# Mutating a nanobody against a Moraxella cuniculi glutaredoxin-like domain

The target is the glutaredoxin-like domain (DUF836) from Moraxella cuniculi.

Target sequence: MSTILSPSTRLILAQLNTNKHLLSHAHPDGTQIIAEILACFTTTHAAKTWYLLGTDGCHLCQIATQTVNQALSIITNPPTLATLDLSDSSDLLLVDMLGSSIPILIANNRLLCYPFGLMDITQIINP

Starting nanobody, numbered sequentially rather than by an antibody scheme: QVQLVESGGGLVQAGGSLRLSCAASGFTSSSYVAYWYRQAPGKEREWVAAISTRYGITRYADSVKGRFTISRDNAKNTVYLQMNSLKPEDTAVYYCNVQPLGPSAPEAEYWGQGTQVTVSA

Structure prediction before any mutation:
Amino acid sequence: MSTILSPSTRLILAQLNTNKHLLSHAHPDGTQIIAEILACFTTTHAAKTWYLLGTDGCHLCQIATQTVNQALSIITNPPTLATLDLSDSSDLLLVDMLGSSIPILIANNRLLCYPFGLMDITQIINP
Amino acid sequence: QVQLVESGGGLVQAGGSLRLSCAASGFTSSSYVAYWYRQAPGKEREWVAAISTRYGITRYADSVKGRFTISRDNAKNTVYLQMNSLKPEDTAVYYCNVQPLGPSAPEAEYWGQGTQVTVSA
Repeated sequence: MSTILSPSTRLILAQLNTNKHLLSHAHPDGTQIIAEILACFTTTHAAKTWYLLGTDGCHLCQIATQTVNQALSIITNPPTLATLDLSDSSDLLLVDMLGSSIPILIANNRLLCYPFGLMDITQIINP
Repeated sequence: QVQLVESGGGLVQAGGSLRLSCAASGFTSSSYVAYWYRQAPGKEREWVAAISTRYGITRYADSVKGRFTISRDNAKNTVYLQMNSLKPEDTAVYYCNVQPLGPSAPEAEYWGQGTQVTVSA
């Protein structure tokens, strides 16, 4: 199966290895990039869903999940946190482009690449 | 220069097996996504299987799932397609296609010359 990622999305995602903060702030193409990433997975688009993109057996992914849950525990009506396994992506180019950057938090049209802490997450809640 | 050389095609009876090879050379990238495609006479080229040579993750078309296995030998820079339980419908020219990773050539892809597989009833 050929890639479903647009050329512009592939160009931006290829830069994450050298600039992990590229999408931690508002980006003009952020909505499109995230929509294309999520299309590689089977997701339910329930309102207010955040995704933690990782892999099975990943210790940093466990730490990242705990950190996100801590940040969400103090929010009234928090989003649902769902996990995605990068190895389940229908598009193998996505796997290879993001594999060195997981765990990645996908939230509020942002991509936070680990490491991130409680303060980083609260800033995407209240930018 | 990038070169892809397919080999291992031939004539085989239905129910038989073949192993195709795709030897890659001339890449500056240490990893890539490799694909097998096939084209039967009078048909459009169709995707068969894919592998991430970096992570070893594989994908298959429904028509070959359970019968074909894609694999890699990174030391030899070679990708394989093991084809078991072959059917006459698998008769085609099989092509290797490689898409290297990297920001300087995100749309770059390379094709081999193809190898003929013929499955007799």

All structures and outcomes here come from computation, not from laboratory measurement.

1. The first mutant changes arginine 59 to leucine in the nanobody's CDR2. The arginine hydrogen bonds to the target backbone at Ser87 and Ser89 and rests against target Leu92. This mutant is predicted to bind far worse than the starting sequence, which remains the working design. No reliable pose emerges, probably because leucine keeps some hydrophobic surface but has nothing on its side chain to donate a hydrogen bond.

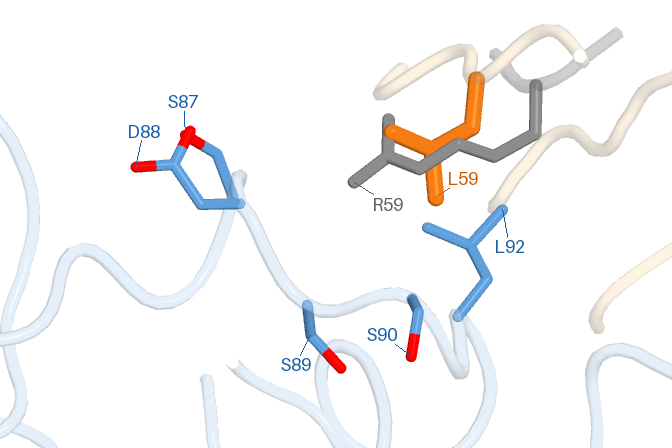
Arginine 59 to leucine, with the old side chain in gray, the new one in orange, and target residues including Ser87, Ser89 and Leu92 in blue. Each close-up shows one of several predicted models, with close polar atoms joined by dashes; the text goes by what most predictions agree on, which may be fewer bonds.

2. Isoleucine 51 to methionine is paired with isoleucine 57 to threonine, both in CDR2. Ile51 only grazes target Leu92, whereas Ile57 sits against target Ser87 and Leu92. Predicted binding is far worse, and the pair is dropped. The complex has no dependable arrangement. A smaller, polar threonine may cover Leu92 poorly, though either mutation could be responsible.

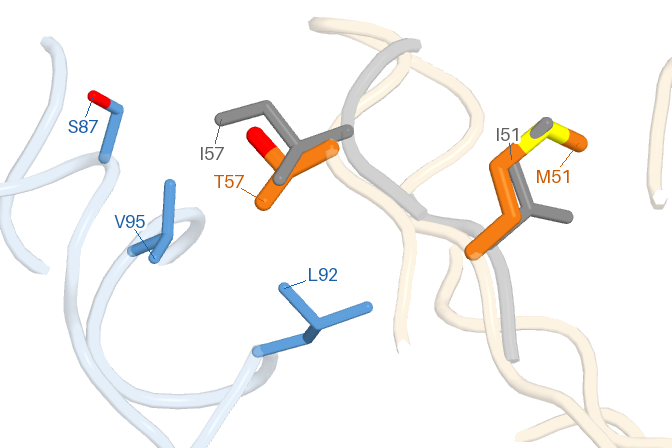
Isoleucine 57 to threonine and isoleucine 51 to methionine, near target Ser87, Leu92 and Val95.

3. This mutant combines valine 33 to isoleucine in CDR1 with isoleucine 51 to glycine and isoleucine 57 to tryptophan. On the target, Val33 contacts Leu92 and Leu93, Ile51 brushes Leu92, and Ile57 meets Ser87 and Leu92. The combination is predicted to bind far worse and is discarded. With no credible pose to inspect, I can only suggest that the larger residues crowd Leu92 or that glycine loosens the base of CDR2.

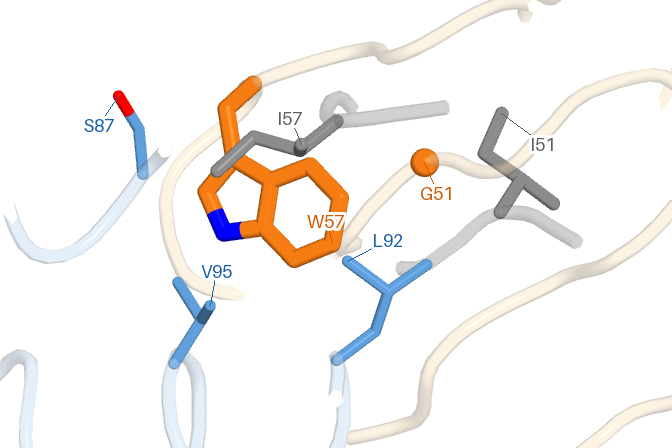
Isoleucine 57 to tryptophan and isoleucine 51 to glycine, with target Ser87, Leu92 and Val95.

4. Arginine 59 to phenylalanine replaces the side chain that bonds to the target's Ser87 and Ser89 backbone and leans on its Leu92. The prediction is for far worse binding, so arginine stays. The nanobody cannot be placed with confidence, which suggests that an aromatic ring is no substitute for a hydrogen bond donor here.

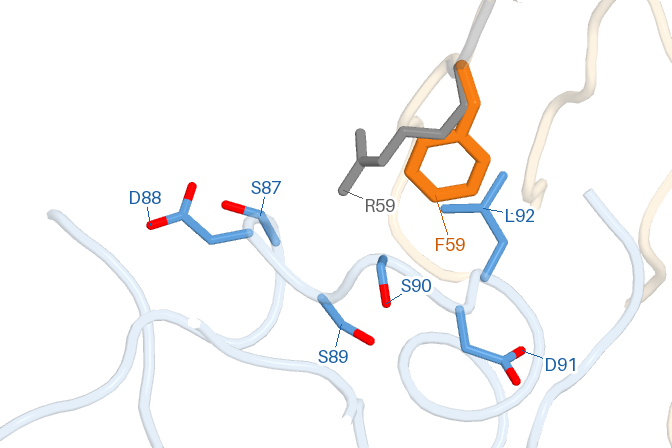
Arginine 59 to phenylalanine, beside the target stretch from Ser87 to Leu92.

5. Alanine 50 to asparagine alters a CDR2 residue that makes only marginal contact with target Leu92. This mutant is predicted to bind far worse and is set aside. It has no settled pose. Plausibly there is too little room for a larger, polar group beside the target's leucine.

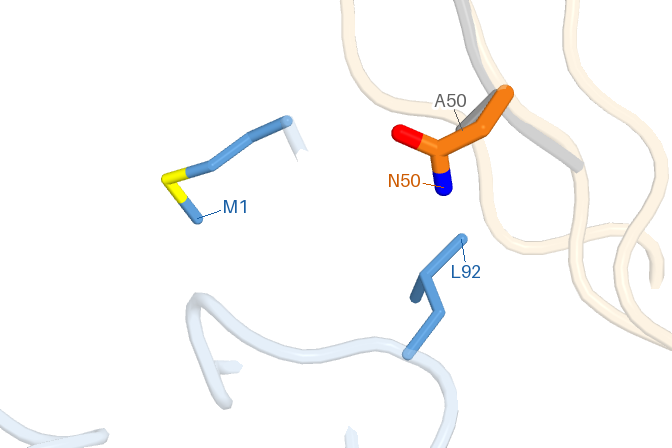
Alanine 50 to asparagine, with target Met1 and Leu92.

6. In CDR3, leucine 101 to tyrosine comes with glutamate 107 to aspartate. Leu101 lies against target Leu93 and Asp96, and Glu107 just reaches target Arg10. Predicted binding is essentially unchanged, and neither mutation is kept. Tyr101 retains the leucine's partners, adds target Met97 and hydrogen bonds to the Asp96 backbone. Asp107 meets target Pro7, and nanobody Pro106 meets target Leu11. The contacts do not explain why these additions bring no benefit.

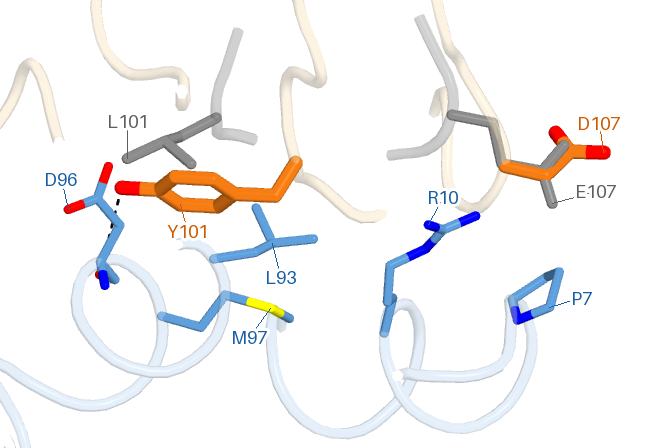
Leucine 101 to tyrosine and glutamate 107 to aspartate, with target Pro7, Arg10, Leu93, Asp96 and Met97.

7. Next are serine 52 to aspartate and arginine 59 to lysine. Ser52, in CDR2, hydrogen bonds to target Asp96, while Arg59 engages target Ser87, Ser89 and Leu92. The pair is predicted to bind far worse, leaving the working design as it is. No trustworthy pose results. Repulsion between the new aspartate and Asp96 is a reasonable suspicion, but this mutant does not isolate it.

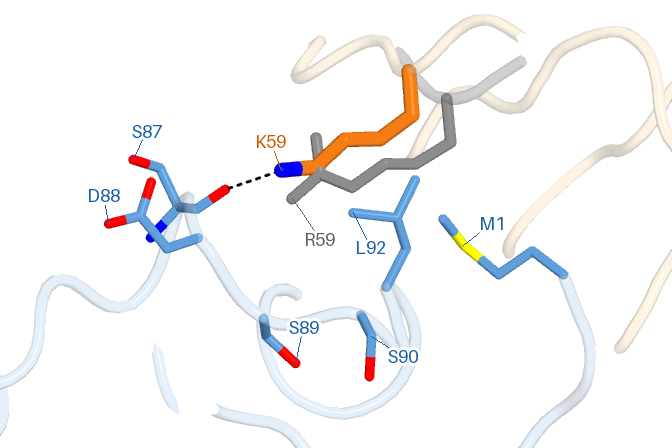
Arginine 59 to lysine, near target Met1, Ser87, Ser89 and Leu92.

8. Valine 33 to isoleucine, arginine 59 to glutamine and leucine 101 to tyrosine are made together. On the target, Val33 covers Leu92 and Leu93, Arg59 holds Ser87, Ser89 and Leu92, and Leu101 touches Leu93 and Asp96. Binding is predicted to be far worse, and all three are dropped. The binding geometry is unresolved. Since Tyr101 is tolerated in mutant 6, the shorter, neutral glutamine or the bulkier isoleucine is a likelier cause.

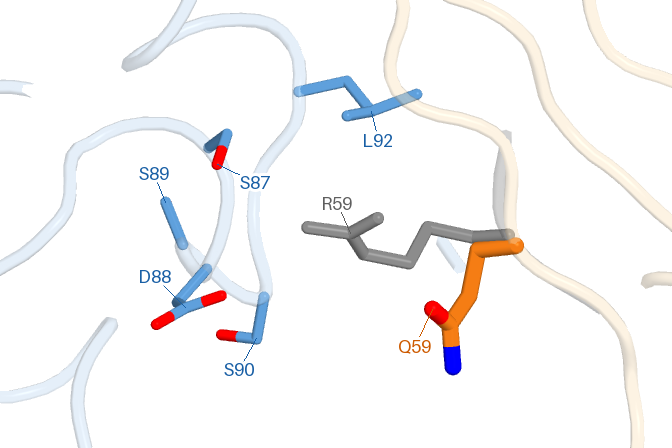
Arginine 59 to glutamine, alongside target Ser87, Ser89 and Leu92.

9. Here the mutations are tyrosine 55 to methionine, arginine 59 to lysine and glutamate 107 to leucine. Tyr55, in CDR2, lies over target Val95, Asp96 and Gly99. Arg59 contacts target Ser87, Ser89 and Leu92, and Glu107 skims target Arg10. This mutant is predicted to bind better and becomes the working design. Met55 stays on Val95 and Gly99, Lys59 preserves the Ser87 backbone bond and the Leu92 contact, and Leu107 nestles against target Pro7, Arg10 and Leu11. Nanobody Arg54 and Pro106 also gain packing against target Asp96 and Leu11, respectively. Leucine may suit that largely nonpolar helix face better than glutamate, although no single mutation can take the credit.

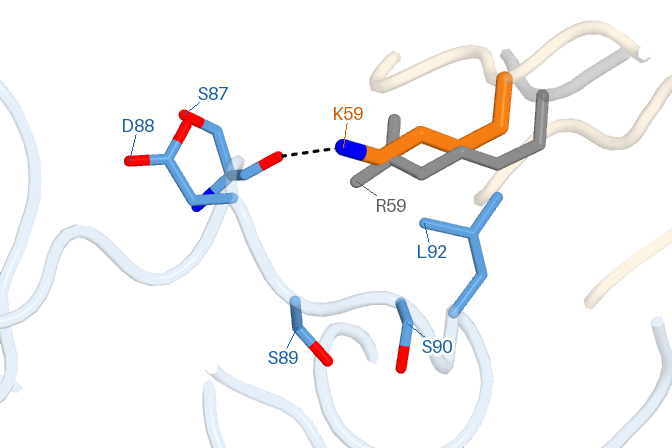
Arginine 59 to lysine, with target Ser87, Ser89 and Leu92.

10. Glutamine 99 to glutamate changes a CDR3 residue that hydrogen bonds to target Arg10. The mutant is predicted to bind far worse, so glutamine is retained. You might expect a salt bridge, but no convincing pose appears. One possibility is that shielding a charged carboxylate from water costs more than Arg10 can repay.

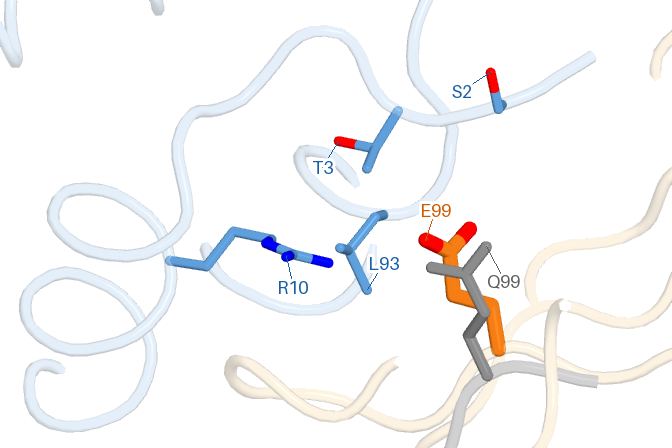
Glutamine 99 to glutamate, among target Ser2, Thr3, Arg10 and Leu93.

11. Methionine 55 to valine swaps the side chain resting on target Val95 and Gly99. Worse binding is predicted, and methionine stays. Val55 makes only glancing contact with target Val95 and Asp96, while nanobody Gln99 picks up target Leu93. The branched valine is probably too short to span the patch.

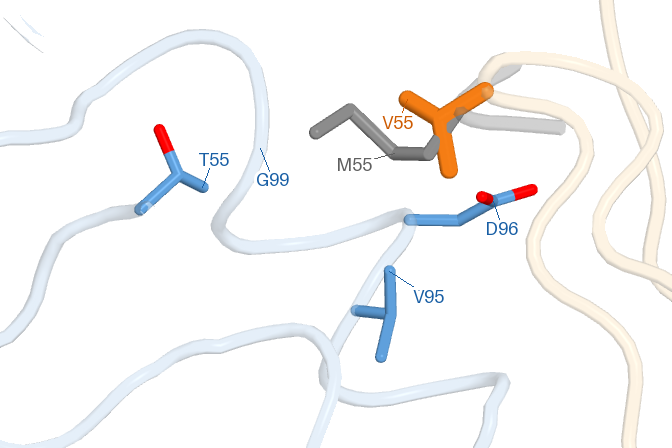
Methionine 55 to valine, near target Val95, Asp96 and Gly99.

12. Serine 52 to tyrosine is combined with proline 106 to isoleucine. Ser52 hydrogen bonds to target Asp96, and Pro106, in CDR3, sits against target Leu11 and Ala14. Predicted binding is far worse, and neither is carried forward. There is no reliable complex to examine. Tyrosine may be too large for the serine's place, or losing proline may reshape CDR3.

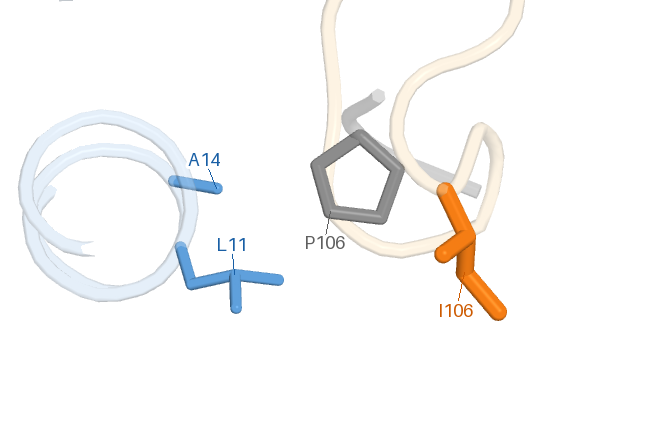
Proline 106 to isoleucine, with target Leu11 and Ala14.

13. Threonine 53 to isoleucine changes a CDR2 residue in faint contact with target Asp96. The result is predicted to bind better, and Ile53 joins the working design. Its backbone now hydrogen bonds to Asp96, as do nanobody Ser31 and the backbone of nanobody Arg54, whose side chain adds a salt bridge to the same aspartate. The benefit looks indirect: isoleucine may favor a loop shape that points donors toward the carboxylate.

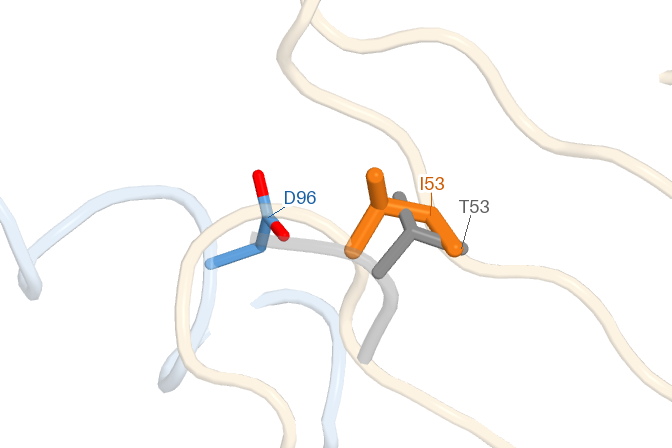
Threonine 53 to isoleucine, beside target Asp96.

14. Alanine 105 to glycine and proline 106 to leucine alter neighbors in CDR3. Ala105 has no consistent partner, and Pro106 leans on target Leu11. Better binding is predicted, and both enter the working design. The Gly105 backbone hydrogen bonds to target Arg10, while Leu106 only brushes target Pro7 and Arg10. Nanobody Leu101 gains contact with Arg10, and nanobody Leu107 with target Leu93. In exchange, nanobody Arg54 loses its salt bridge to target Asp96 and its bond to that residue's backbone, and nanobody Gln99 leaves Leu93. Together the mutations may free the loop to settle around Arg10.

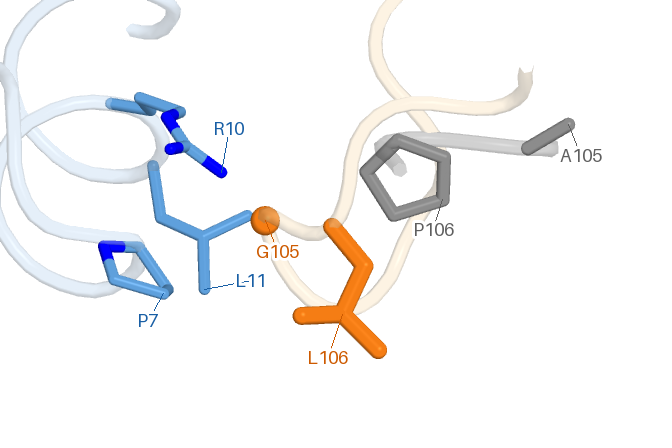
Alanine 105 to glycine and proline 106 to leucine, with target Pro7, Arg10 and Leu11.

15. This mutant carries arginine 54 to phenylalanine, leucine 101 to isoleucine and serine 104 to proline. Arg54 hydrogen bonds to target Asn17 and Ser100 and, through its backbone, to target Asp96. Leu101 rests on target Arg10, and Ser104 grazes target Pro7 and Leu11. Predicted binding is about the same, so the working design stands. Phe54 keeps the backbone bond and lies over target Asp96, Gly99 and Ser100. Ile101 meets target Leu93, Asp96 and Met97, and Pro104 has no lasting contact. Elsewhere, nanobody Ser31 and Tyr32 lose their bonds to Asp96 while the nanobody's Met55 backbone gains one. Such trades may roughly cancel.

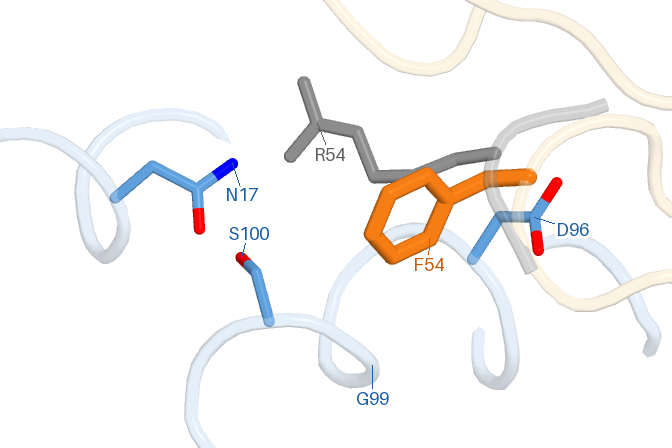
Arginine 54 to phenylalanine, among target Asn17, Asp96, Gly99 and Ser100.

16. Serine 31 to threonine, in CDR1, accompanies isoleucine 51 to proline. Ser31 hydrogen bonds to target Asp96, and Ile51 scarcely reaches target Leu92. The pair is predicted to bind far worse and is dropped. No well-defined pose is found. Proline could distort the strand leading into CDR2, though the threonine cannot be ruled out.

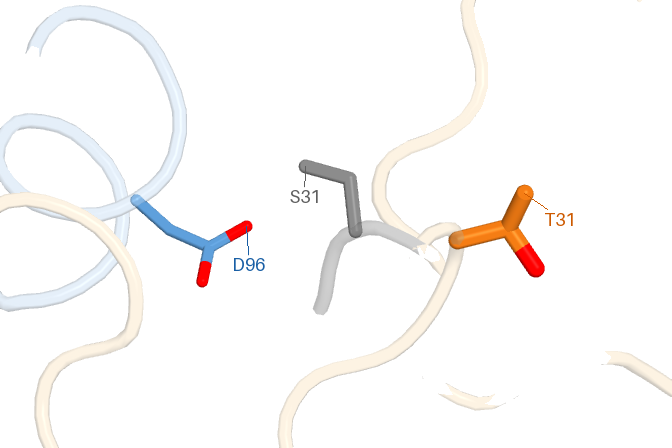
Serine 31 to threonine, next to target Asp96.

17. Isoleucine 51 to leucine is made alone, again at the residue that lightly touches target Leu92. It is predicted to bind worse, so isoleucine remains. Leu51 touches Leu92 just as lightly, but nanobody Ile57 loses its packing there. Position 51 therefore seems to support the shape of CDR2, which would also fit the mutants containing methionine, glycine or proline at this site.

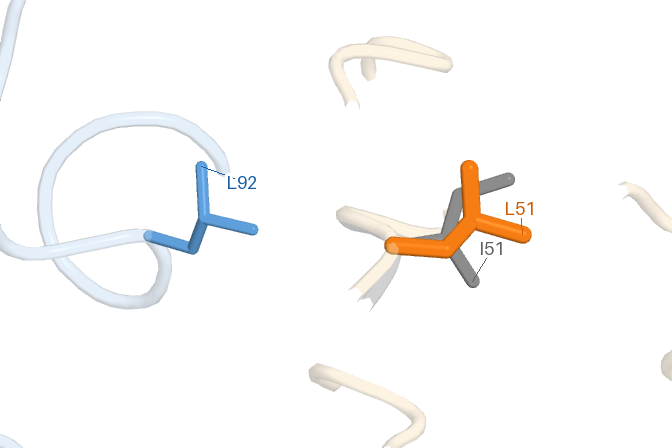
Isoleucine 51 to leucine, with target Leu92.

18. Methionine 55 to tyrosine restores the starting residue where methionine covers target Val95 and Gly99. Predicted binding is far worse, and methionine is kept. Tyr55 contacts target Val95, Asp96 and Gly99 and hydrogen bonds to the target's Ser100 backbone, so the contacts do not explain the loss. Perhaps flexible methionine fits this loop more easily than a rigid ring does.

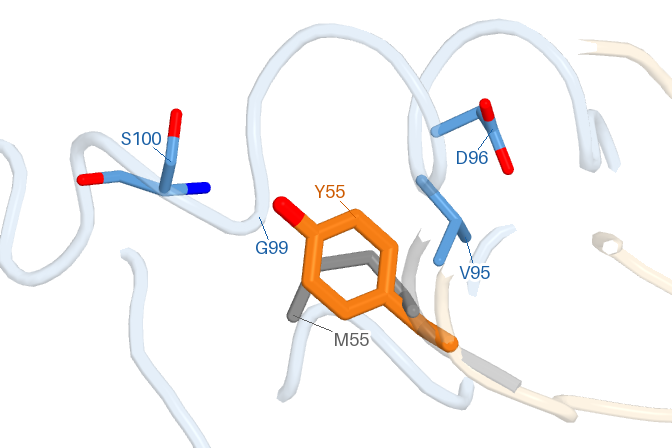
Methionine 55 to tyrosine, near target Val95, Asp96, Gly99 and Ser100.

The best design is mutant 14, which has a confidently modelled interface and is predicted to bind far better than the start. It carries threonine 53 to isoleucine, tyrosine 55 to methionine, arginine 59 to lysine, alanine 105 to glycine, proline 106 to leucine and glutamate 107 to leucine.

Final sequence: QVQLVESGGGLVQAGGSLRLSCAASGFTSSSYVAYWYRQAPGKEREWVAAISIRMGITKYADSVKGRFTISRDNAKNTVYLQMNSLKPEDTAVYYCNVQPLGPSGLLAEYWGQGTQVTVSA

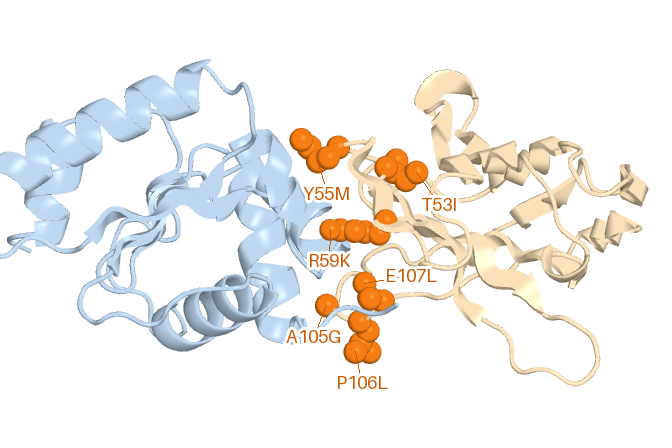
The whole final complex, with the target in pale blue, the nanobody in pale orange, and side chains that differ from the start as orange spheres.

The predictions favor a binder that surrounds target Asp96 with hydrogen bond donors, here Ser31, Ser52 and the backbones of Tyr32, Ile53 and Arg54. Nearby, they favor moderately sized hydrophobic side chains: Val33 and Ile57 around target Leu92, and Met55 over target Val95 and Gly99. Nanobody position 59 fares best with a long, positive donor, lysine or arginine, that reaches the target backbone at Ser87 and Ser89. In CDR3, the favored arrangement meets target Arg10 with the Gly105 backbone and with Leu101 and Leu107. The nanobody's Tyr35, Tyr37 and Trp47 also contact target Met1, though they are untested.

The predictions argue against leucine or phenylalanine at nanobody position 59, valine or tyrosine at 55, asparagine at 50, glutamate at 99, and replacing Ile51. Acidic or bulky residues at 52 also look risky, although that evidence comes only from combined mutations.